The target is the ribonuclease P protein component from Candidatus Falkowbacteria.

Target sequence: MLPKANRLLKKEDFQKAWKGGGSFYTKNLGFKLRKTTNTTLKLGVVVSNKISKLATVRNKIKRQIREAVHSHIKDIAPGGYDLVIIALPNILKKPLEDIRKDVVIALNCFKILKK

Starting binder: HPPPPKTPEEAIAQYDRFASRVFETGRADDRIFDILVDGLVDVYAGASTALLDAIERMREVDPDLAREVAEVMARQ

The two are predicted to dock like this:
């Protein structure tokens, strides 16, 4: 479970990552990343009603994305980051393993994985 | 108003500039934010009309804001 300290809770911080961050996407997920002056990763997860009208489905997707990121936190280079992940329609019925693969691809593309 | 993007990457960049303009006004309430998020999903999924649809939905909620941002985007 991703700790609350690693969750991006303020709308303003979402907006900053959206405005000034780098972008990457796969078939399942969109990614926005902003390097910050903090010392930790903050994760915001966006699952629009367009993905599912059912809150239980949207919350499950959020939990899977948070878990995927949490499993890779130790692999991320030291520094502060705001990461926003946006679920895309293709994510429905994908297992957690596919989400983990997409996350690691994005982290590598952003060049924030440890050597 | 805004020129059509030629690539998916250009569409995403154009959409992000639109969203940034809206955020800079300080007038994006929860309704506006939800509209922007829905359009972001659409543009990442390859929808060519994502920006225009977002502008129209904003016009229904806050027509003055939608007009102001659309005019700035069309100028650039």
């Amino acid at each position: 479970m991703l700790p609350k300290a690693n969750r991006l809770l303020k709308k303003e911080d979402f907006q900053k990552a959206w405005k000034g961050g780098g972008s990457f996407y796969t078939k399942n997920l969109g990614f926005k990343l902003r390097k910050t002056t903090n010392t930790t990763l903050k994760l915001g997860v966006v699952v629009s009603n367009k993905i599912s009208k059912l809150a239980t489905v949207r919350n499950k997707i959020k939990r899977q994305i948070r878990e995927a990121v949490h499993s890779h936190i130790k692999d991320i280079a030291p520094g502060g980051y705001d990461l926003v992940i946006i679920a895309l329609p293709n994510i429905l019925k994908k297992p957690l393993e596919d989400i983990r693969k997409d996350v690691v691809i994005a982290l590598n593309c952003f060049k924030i994985l440890k050597k | 108003h805004p020129p059509p993007p030629k690539t998916p990457e250009e569409a995403i960049a154009q959409y992000d500039r639109f969203a940034s303009r809206v955020f800079e006004t300080g007038r994006a309430d929860d309704r506006i934010f939800d509209i922007l998020v829905d359009g972001l999903v659409d543009v990442y999924a390859g929808a060519s009309t994502a920006l225009l649809d977002a502008i129209e939905r904003m016009r229904e909620v806050d027509p003055d804001l939608a007009r102001e941002v659309a005019e700035v985007m069309a100028r650039q």

All structures and binding effects described here are computed, not measured.

What's the verdict on p.Tyr44Gly in the binder?

Prediction: Very unfavourable, with much weaker binding. Tyr44, on the binder's second helix, rests against target Tyr25, Gly30 and Leu88 and hydrogen-bonds to Lys32. The mutant cannot be placed reliably on the target, probably because glycine removes the ring and loosens the helix. The starting binder remains the working design.

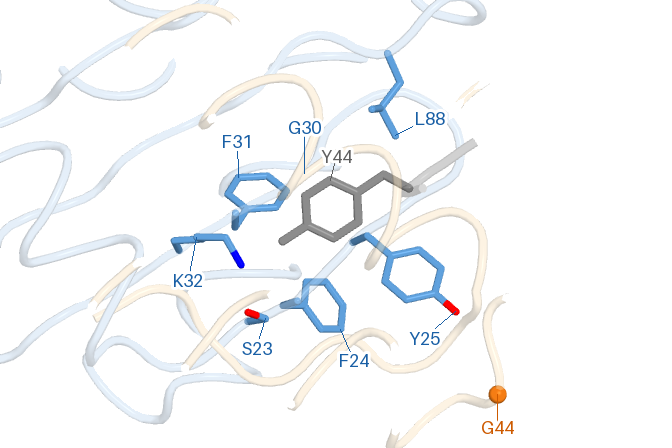
p.Tyr44Gly laid onto the earlier pose near target Tyr25, Lys32 and Leu88, with the old side chain gray, the new residue orange and target residues blue. These views use one predicted model apiece and draw its polar contacts as dashes; only those that persist from model to model count as bonds in the text.

Does p.Val37Asn/p.Asp38Ser bind better or worse than the working design?

Prediction: Much worse; binding drops sharply. In the second helix, Val37 covers target Trp18 and Val46, while Asp38 hydrogen-bonds to Ser48 and touches Lys50. No dependable binding arrangement emerges for the mutant, which is dropped. Polar asparagine may suit that hydrophobic patch poorly, but either mutation could be responsible.

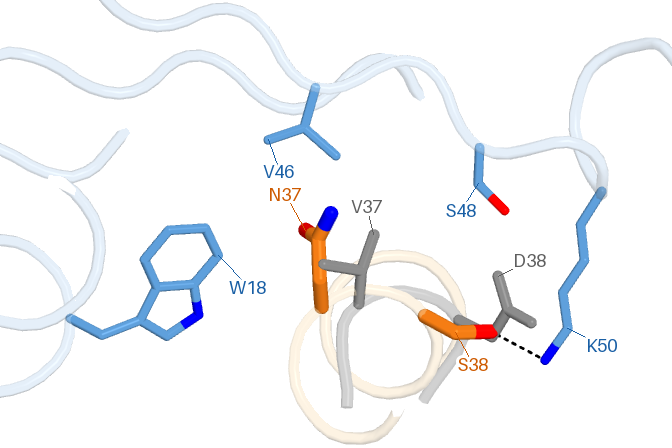
p.Val37Asn/p.Asp38Ser with target Trp18, Val46, Ser48 and Lys50.

Would you keep p.Glu24Ala or drop it?

Prediction: Keep it; binding improves. Alanine at this first-helix position still touches target Lys19 but gives up glutamate's salt bridge. Hydrogen bonds appear from binder Asp16 to target Tyr25, Ser20 to the Trp18 backbone, and the Ala28 backbone to Gln15, while some second-helix packing is lost. A small resettling may explain the gain. This becomes the working design.

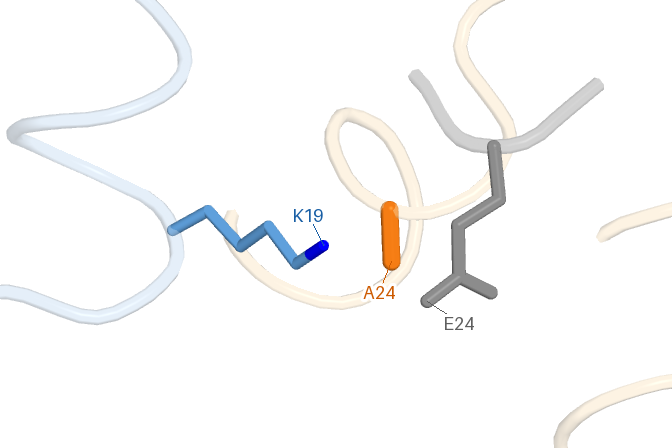
p.Glu24Ala beside target Lys19.

Does p.Phe23Pro make the binder–target association less stable?

Prediction: No, stability is about the same. Phe23, in the first helix, lies against target Gln15 and Trp18, whereas proline only grazes Lys19. Several hydrogen bonds disappear, but new contacts may compensate, including a salt bridge from binder Asp34 to target Lys11. Phe23 stays.

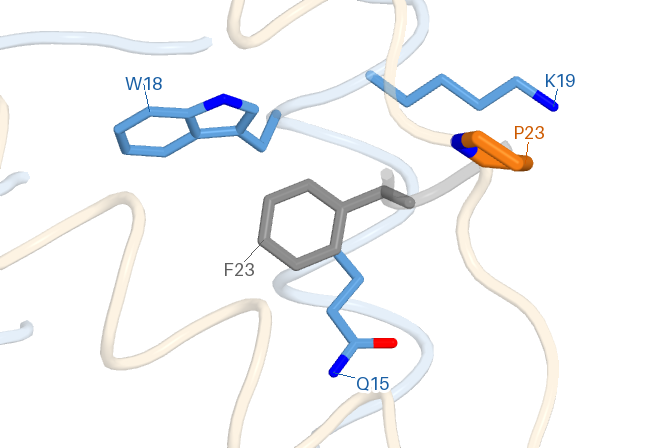
p.Phe23Pro near target Gln15, Trp18 and Lys19.

What's the verdict on p.Tyr44Phe?

Prediction: Very favourable: binding improves greatly. Phenylalanine keeps the ring against target Tyr25 and Leu88 and also reaches Pro89. Tyrosine's hydroxyl shows no hydrogen bond to the target at this stage, so removing it plausibly avoids the cost of burying an unpaired polar group. Phe44 joins Ala24 in the working design.

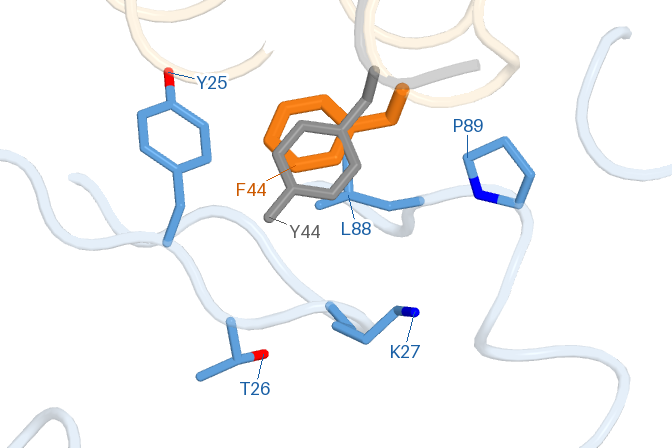
p.Tyr44Phe with target Tyr25, Leu88 and Pro89.

Before ordering p.Phe23Pro/p.Val37Leu, should you expect better or worse binding than the working design gives?

Prediction: Much worse; binding falls steeply. Proline gives up Phe23's contacts with target Gln15, Trp18 and Lys19, while Leu37 meets Trp18 and Val46 as valine does. Since proline alone is tolerated in the earlier design, crowding by leucine is a suspect, though it is not tested separately. Neither mutation is kept.

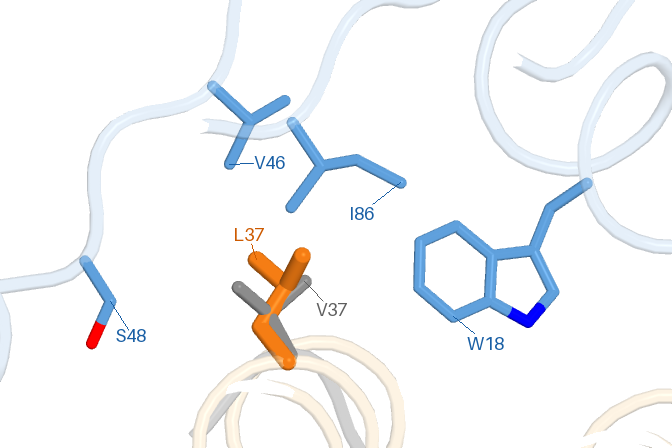
p.Val37Leu among target Trp18, Val46, Ser48 and Ile86.

Would you keep p.Ala24Arg or drop it?

Prediction: Either way; binding hardly shifts. Alanine just brushes target Lys19, whereas arginine lies against it and hydrogen-bonds to its backbone. Bringing a flexible, positive side chain near a lysine may cancel that benefit. Ala24 stays.

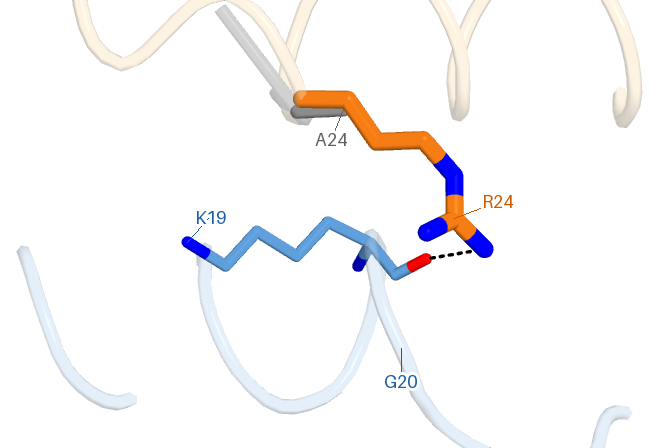
p.Ala24Arg beside target Lys19 and Gly20.

Does p.Pro4Leu/p.Phe23Leu make the association less stable?

Prediction: No, it becomes more stable. Binder position 4, in a loop, has no lasting target contact before or after. Leu23 keeps phenylalanine's partners, target Gln15, Trp18 and Lys19. Target Trp18 gains packing from binder Leu36 and loses its hydrogen bond with Asp16. Leucine may fit better at 23, but the credit belongs to the pair, and both enter the working design.

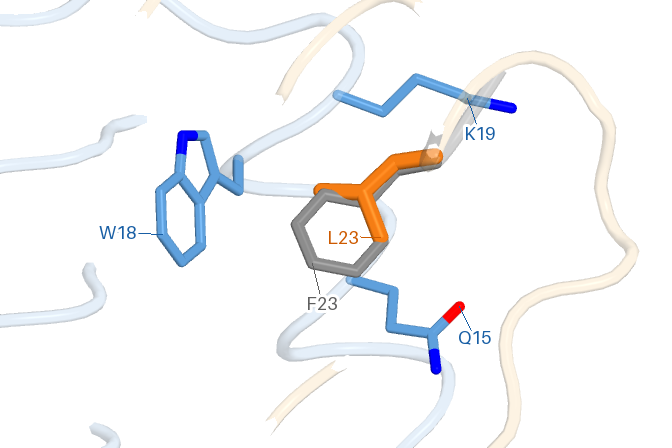
p.Phe23Leu against target Gln15, Trp18 and Lys19.

What's the verdict on p.Asp34Gln?

Prediction: Neutral, with binding essentially unchanged. This second-helix position trades a salt bridge with target Lys11 for a glancing contact with Ser48. Binder Asp30 also pairs with Lys11, which may make Asp34 dispensable. The mutation is not adopted.

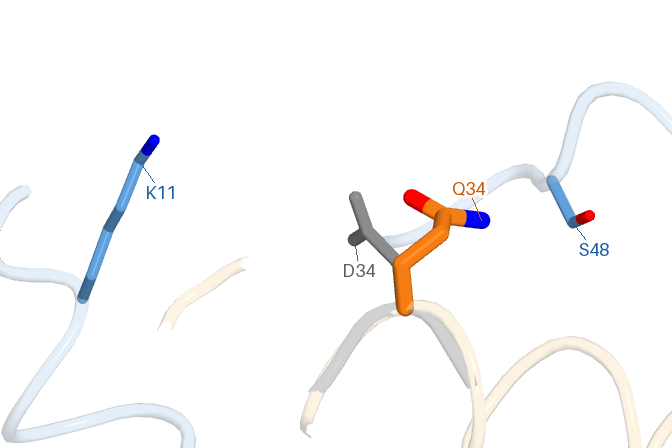
p.Asp34Gln with target Lys11 and Ser48.

Would p.Asp38Glu/p.Val41Pro bind better or worse than the working design?

Prediction: Much worse; binding drops heavily. Asp38 engages target Ser48 and Lys50, and Val41 sits against Ile51 and Pro89. The mutant finds no convincing placement and is set aside. Proline lacks the backbone NH that a helix needs, so it may distort the binder's second helix.

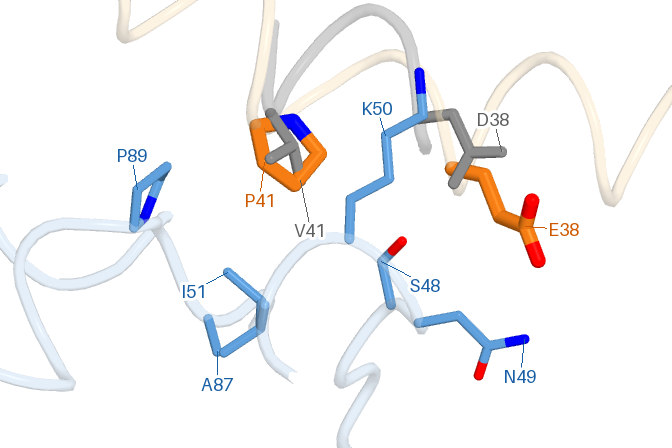
p.Asp38Glu/p.Val41Pro near target Ser48, Lys50, Ile51 and Pro89.

Would you keep p.Asp30Thr/p.Phe33Trp or drop it?

Prediction: Either way; binding stays about level. In the second helix, Thr30 replaces the salt bridge to target Lys11 with a hydrogen bond. Trp33 keeps phenylalanine's contacts with target Phe14, Gln15 and Trp18 but not Lys11 or Val46, and binder Val37 leaves Trp18. The larger ring seems to be accommodated without benefit, and the working design stands.

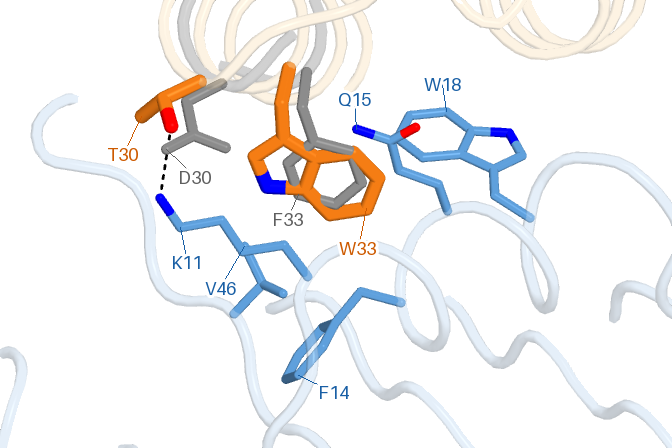
p.Asp30Thr/p.Phe33Trp with target Lys11, Phe14, Gln15, Trp18 and Val46.

Does p.Ala24Glu make the association less stable?

Prediction: No, stability is much the same. The restored glutamate touches target Lys19 as alanine does, without re-forming the salt bridge. Alanine's earlier advantage therefore seems to depend on the surrounding sequence. Ala24 is retained.

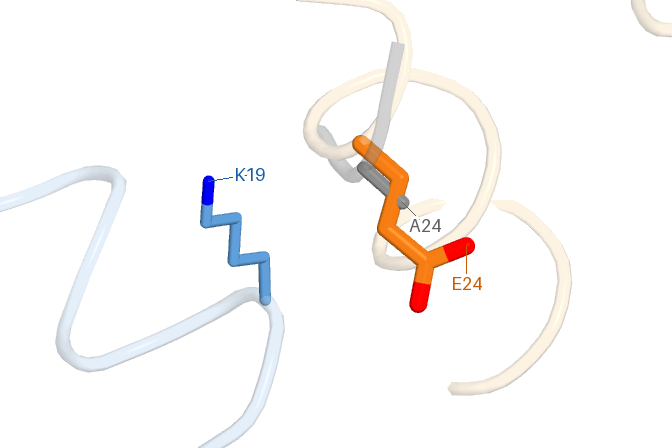
p.Ala24Glu beside target Lys19.

What's the verdict on p.Asp30Ala/p.Asp42Tyr?

Prediction: Very unfavourable, with far weaker binding. Both second-helix salt bridges go: Ala30 loses touch with target Lys11, and Tyr42 merely rests against Lys50. The binder shifts, and its Phe33 leaves target Phe14. These acids probably help position it on a lysine-rich surface, though their separate contributions are unknown. Both aspartates stay.

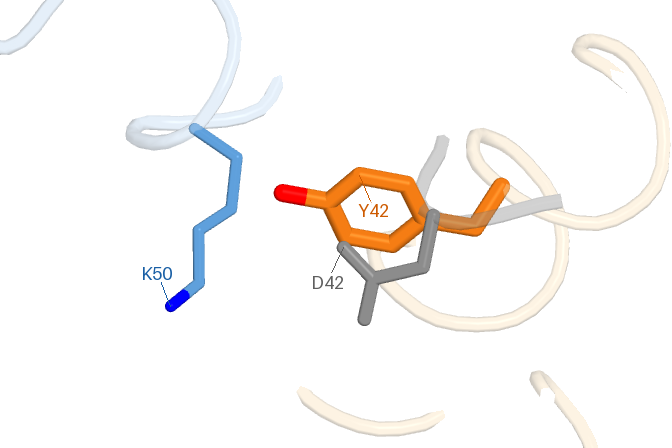
p.Asp42Tyr beside target Lys50.

Is p.Asp38Glu alone a better or worse binder than the working design?

Prediction: Neither; it's about the same. Glutamate loses the hydrogen bond to target Ser48 but keeps the negative charge and the contact with Lys50. This points to proline as the likely problem in p.Asp38Glu/p.Val41Pro. Asp38 stays.

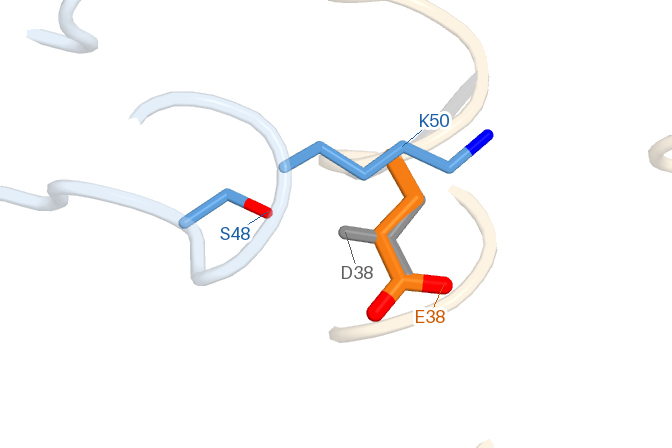
p.Asp38Glu with target Ser48 and Lys50.

Would you keep p.Phe44Tyr or drop it?

Prediction: Drop it; binding suffers badly. Both rings contact target Tyr25 and Leu88, and this time it is tyrosine that reaches Pro89, so that contact cannot explain phenylalanine's advantage. The hydroxyl again finds no hydrogen-bond partner on the target, supporting the inference that this site prefers a nonpolar ring.

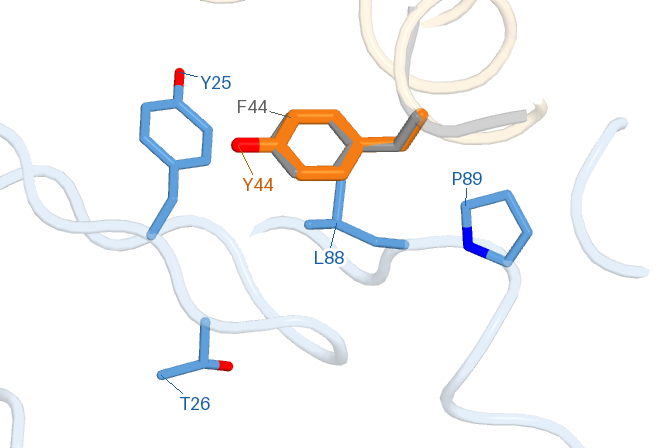
p.Phe44Tyr with target Tyr25, Leu88 and Pro89.

Does p.Leu23Ile/p.Val37Thr make the association less stable?

Prediction: Yes, it becomes less stable. Ile23 still meets target Gln15, Trp18 and Lys19, and Thr37 still meets Trp18 and Val46, so the contacts do not explain the loss. Threonine's hydroxyl may be unwelcome on a hydrophobic patch, or isoleucine may suit the helix less well. Neither is carried forward.

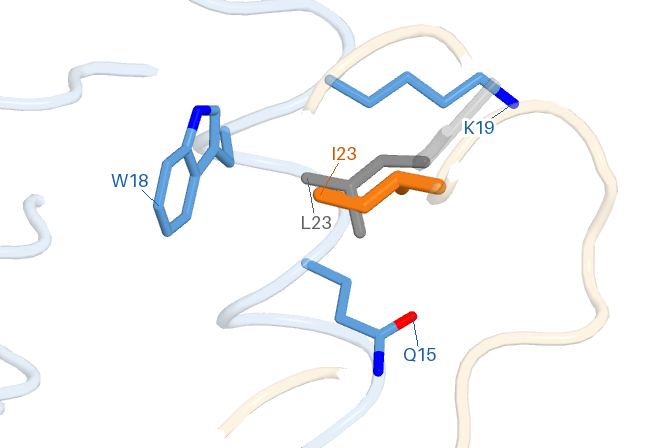
p.Leu23Ile against target Gln15, Trp18 and Lys19.

What's the verdict on p.Leu52Asp?

Prediction: Neutral; binding barely changes. Position 52 lies in the binder's third helix, and neither side chain makes sustained contact with the target. Binder Asp16 regains its hydrogen bond to target Trp18 without evident benefit. Leu52 stays.

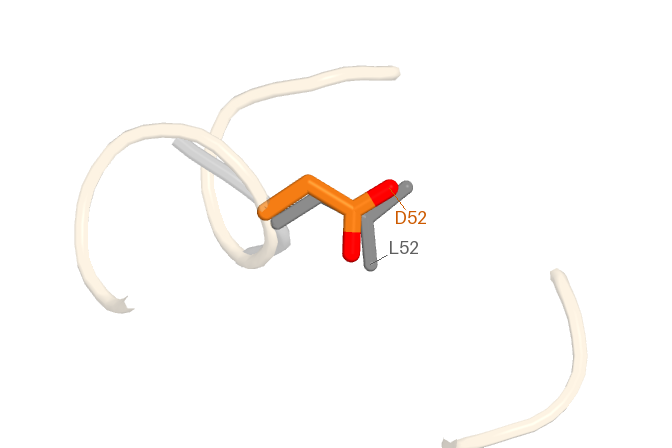
p.Leu52Asp, with no target residue close enough to be drawn.

The best design overall is p.Pro4Leu/p.Phe23Leu/p.Glu24Ala/p.Tyr44Phe. It has a confidently modelled interface and is predicted to bind far better than the starting binder.

Final binder: HPPLPKTPEEAIAQYDRFASRVLATGRADDRIFDILVDGLVDVFAGASTALLDAIERMREVDPDLAREVAEVMARQ

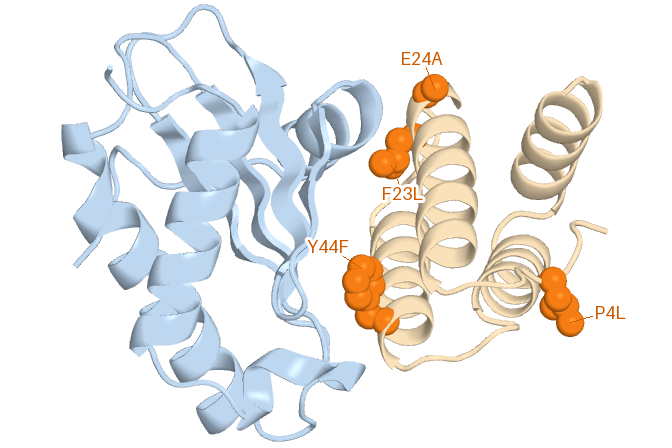
The final complex, with the target pale blue, the binder pale orange and the side chains that differ from the start as orange spheres.

The predictions favor a hydrophobic face on an unbroken second helix. The clearest preference is at binder position 44, for phenylalanine against target Tyr25 and Leu88. Binder Phe33, Leu36, Val37 and Leu40 gather around target Trp18, joined by Ala19 and Leu23 from the first helix, while Val41 covers target Ile51 and Pro89. Position 37 appears to want a small nonpolar side chain, although every replacement there comes with a second mutation.

Around that face, the modelled interface pairs acids with lysines: binder Asp16 with target Lys32, Asp30 with Lys11, and Asp42 with Lys50. Binder positions 24, 34, 38 and 52 tolerate some change, so an individual polar contact need not improve predicted binding. The predictions argue against glycine or tyrosine at 44, proline at 41, and replacing Asp30 and Asp42 together with uncharged residues, and more tentatively against polar or larger side chains at 37.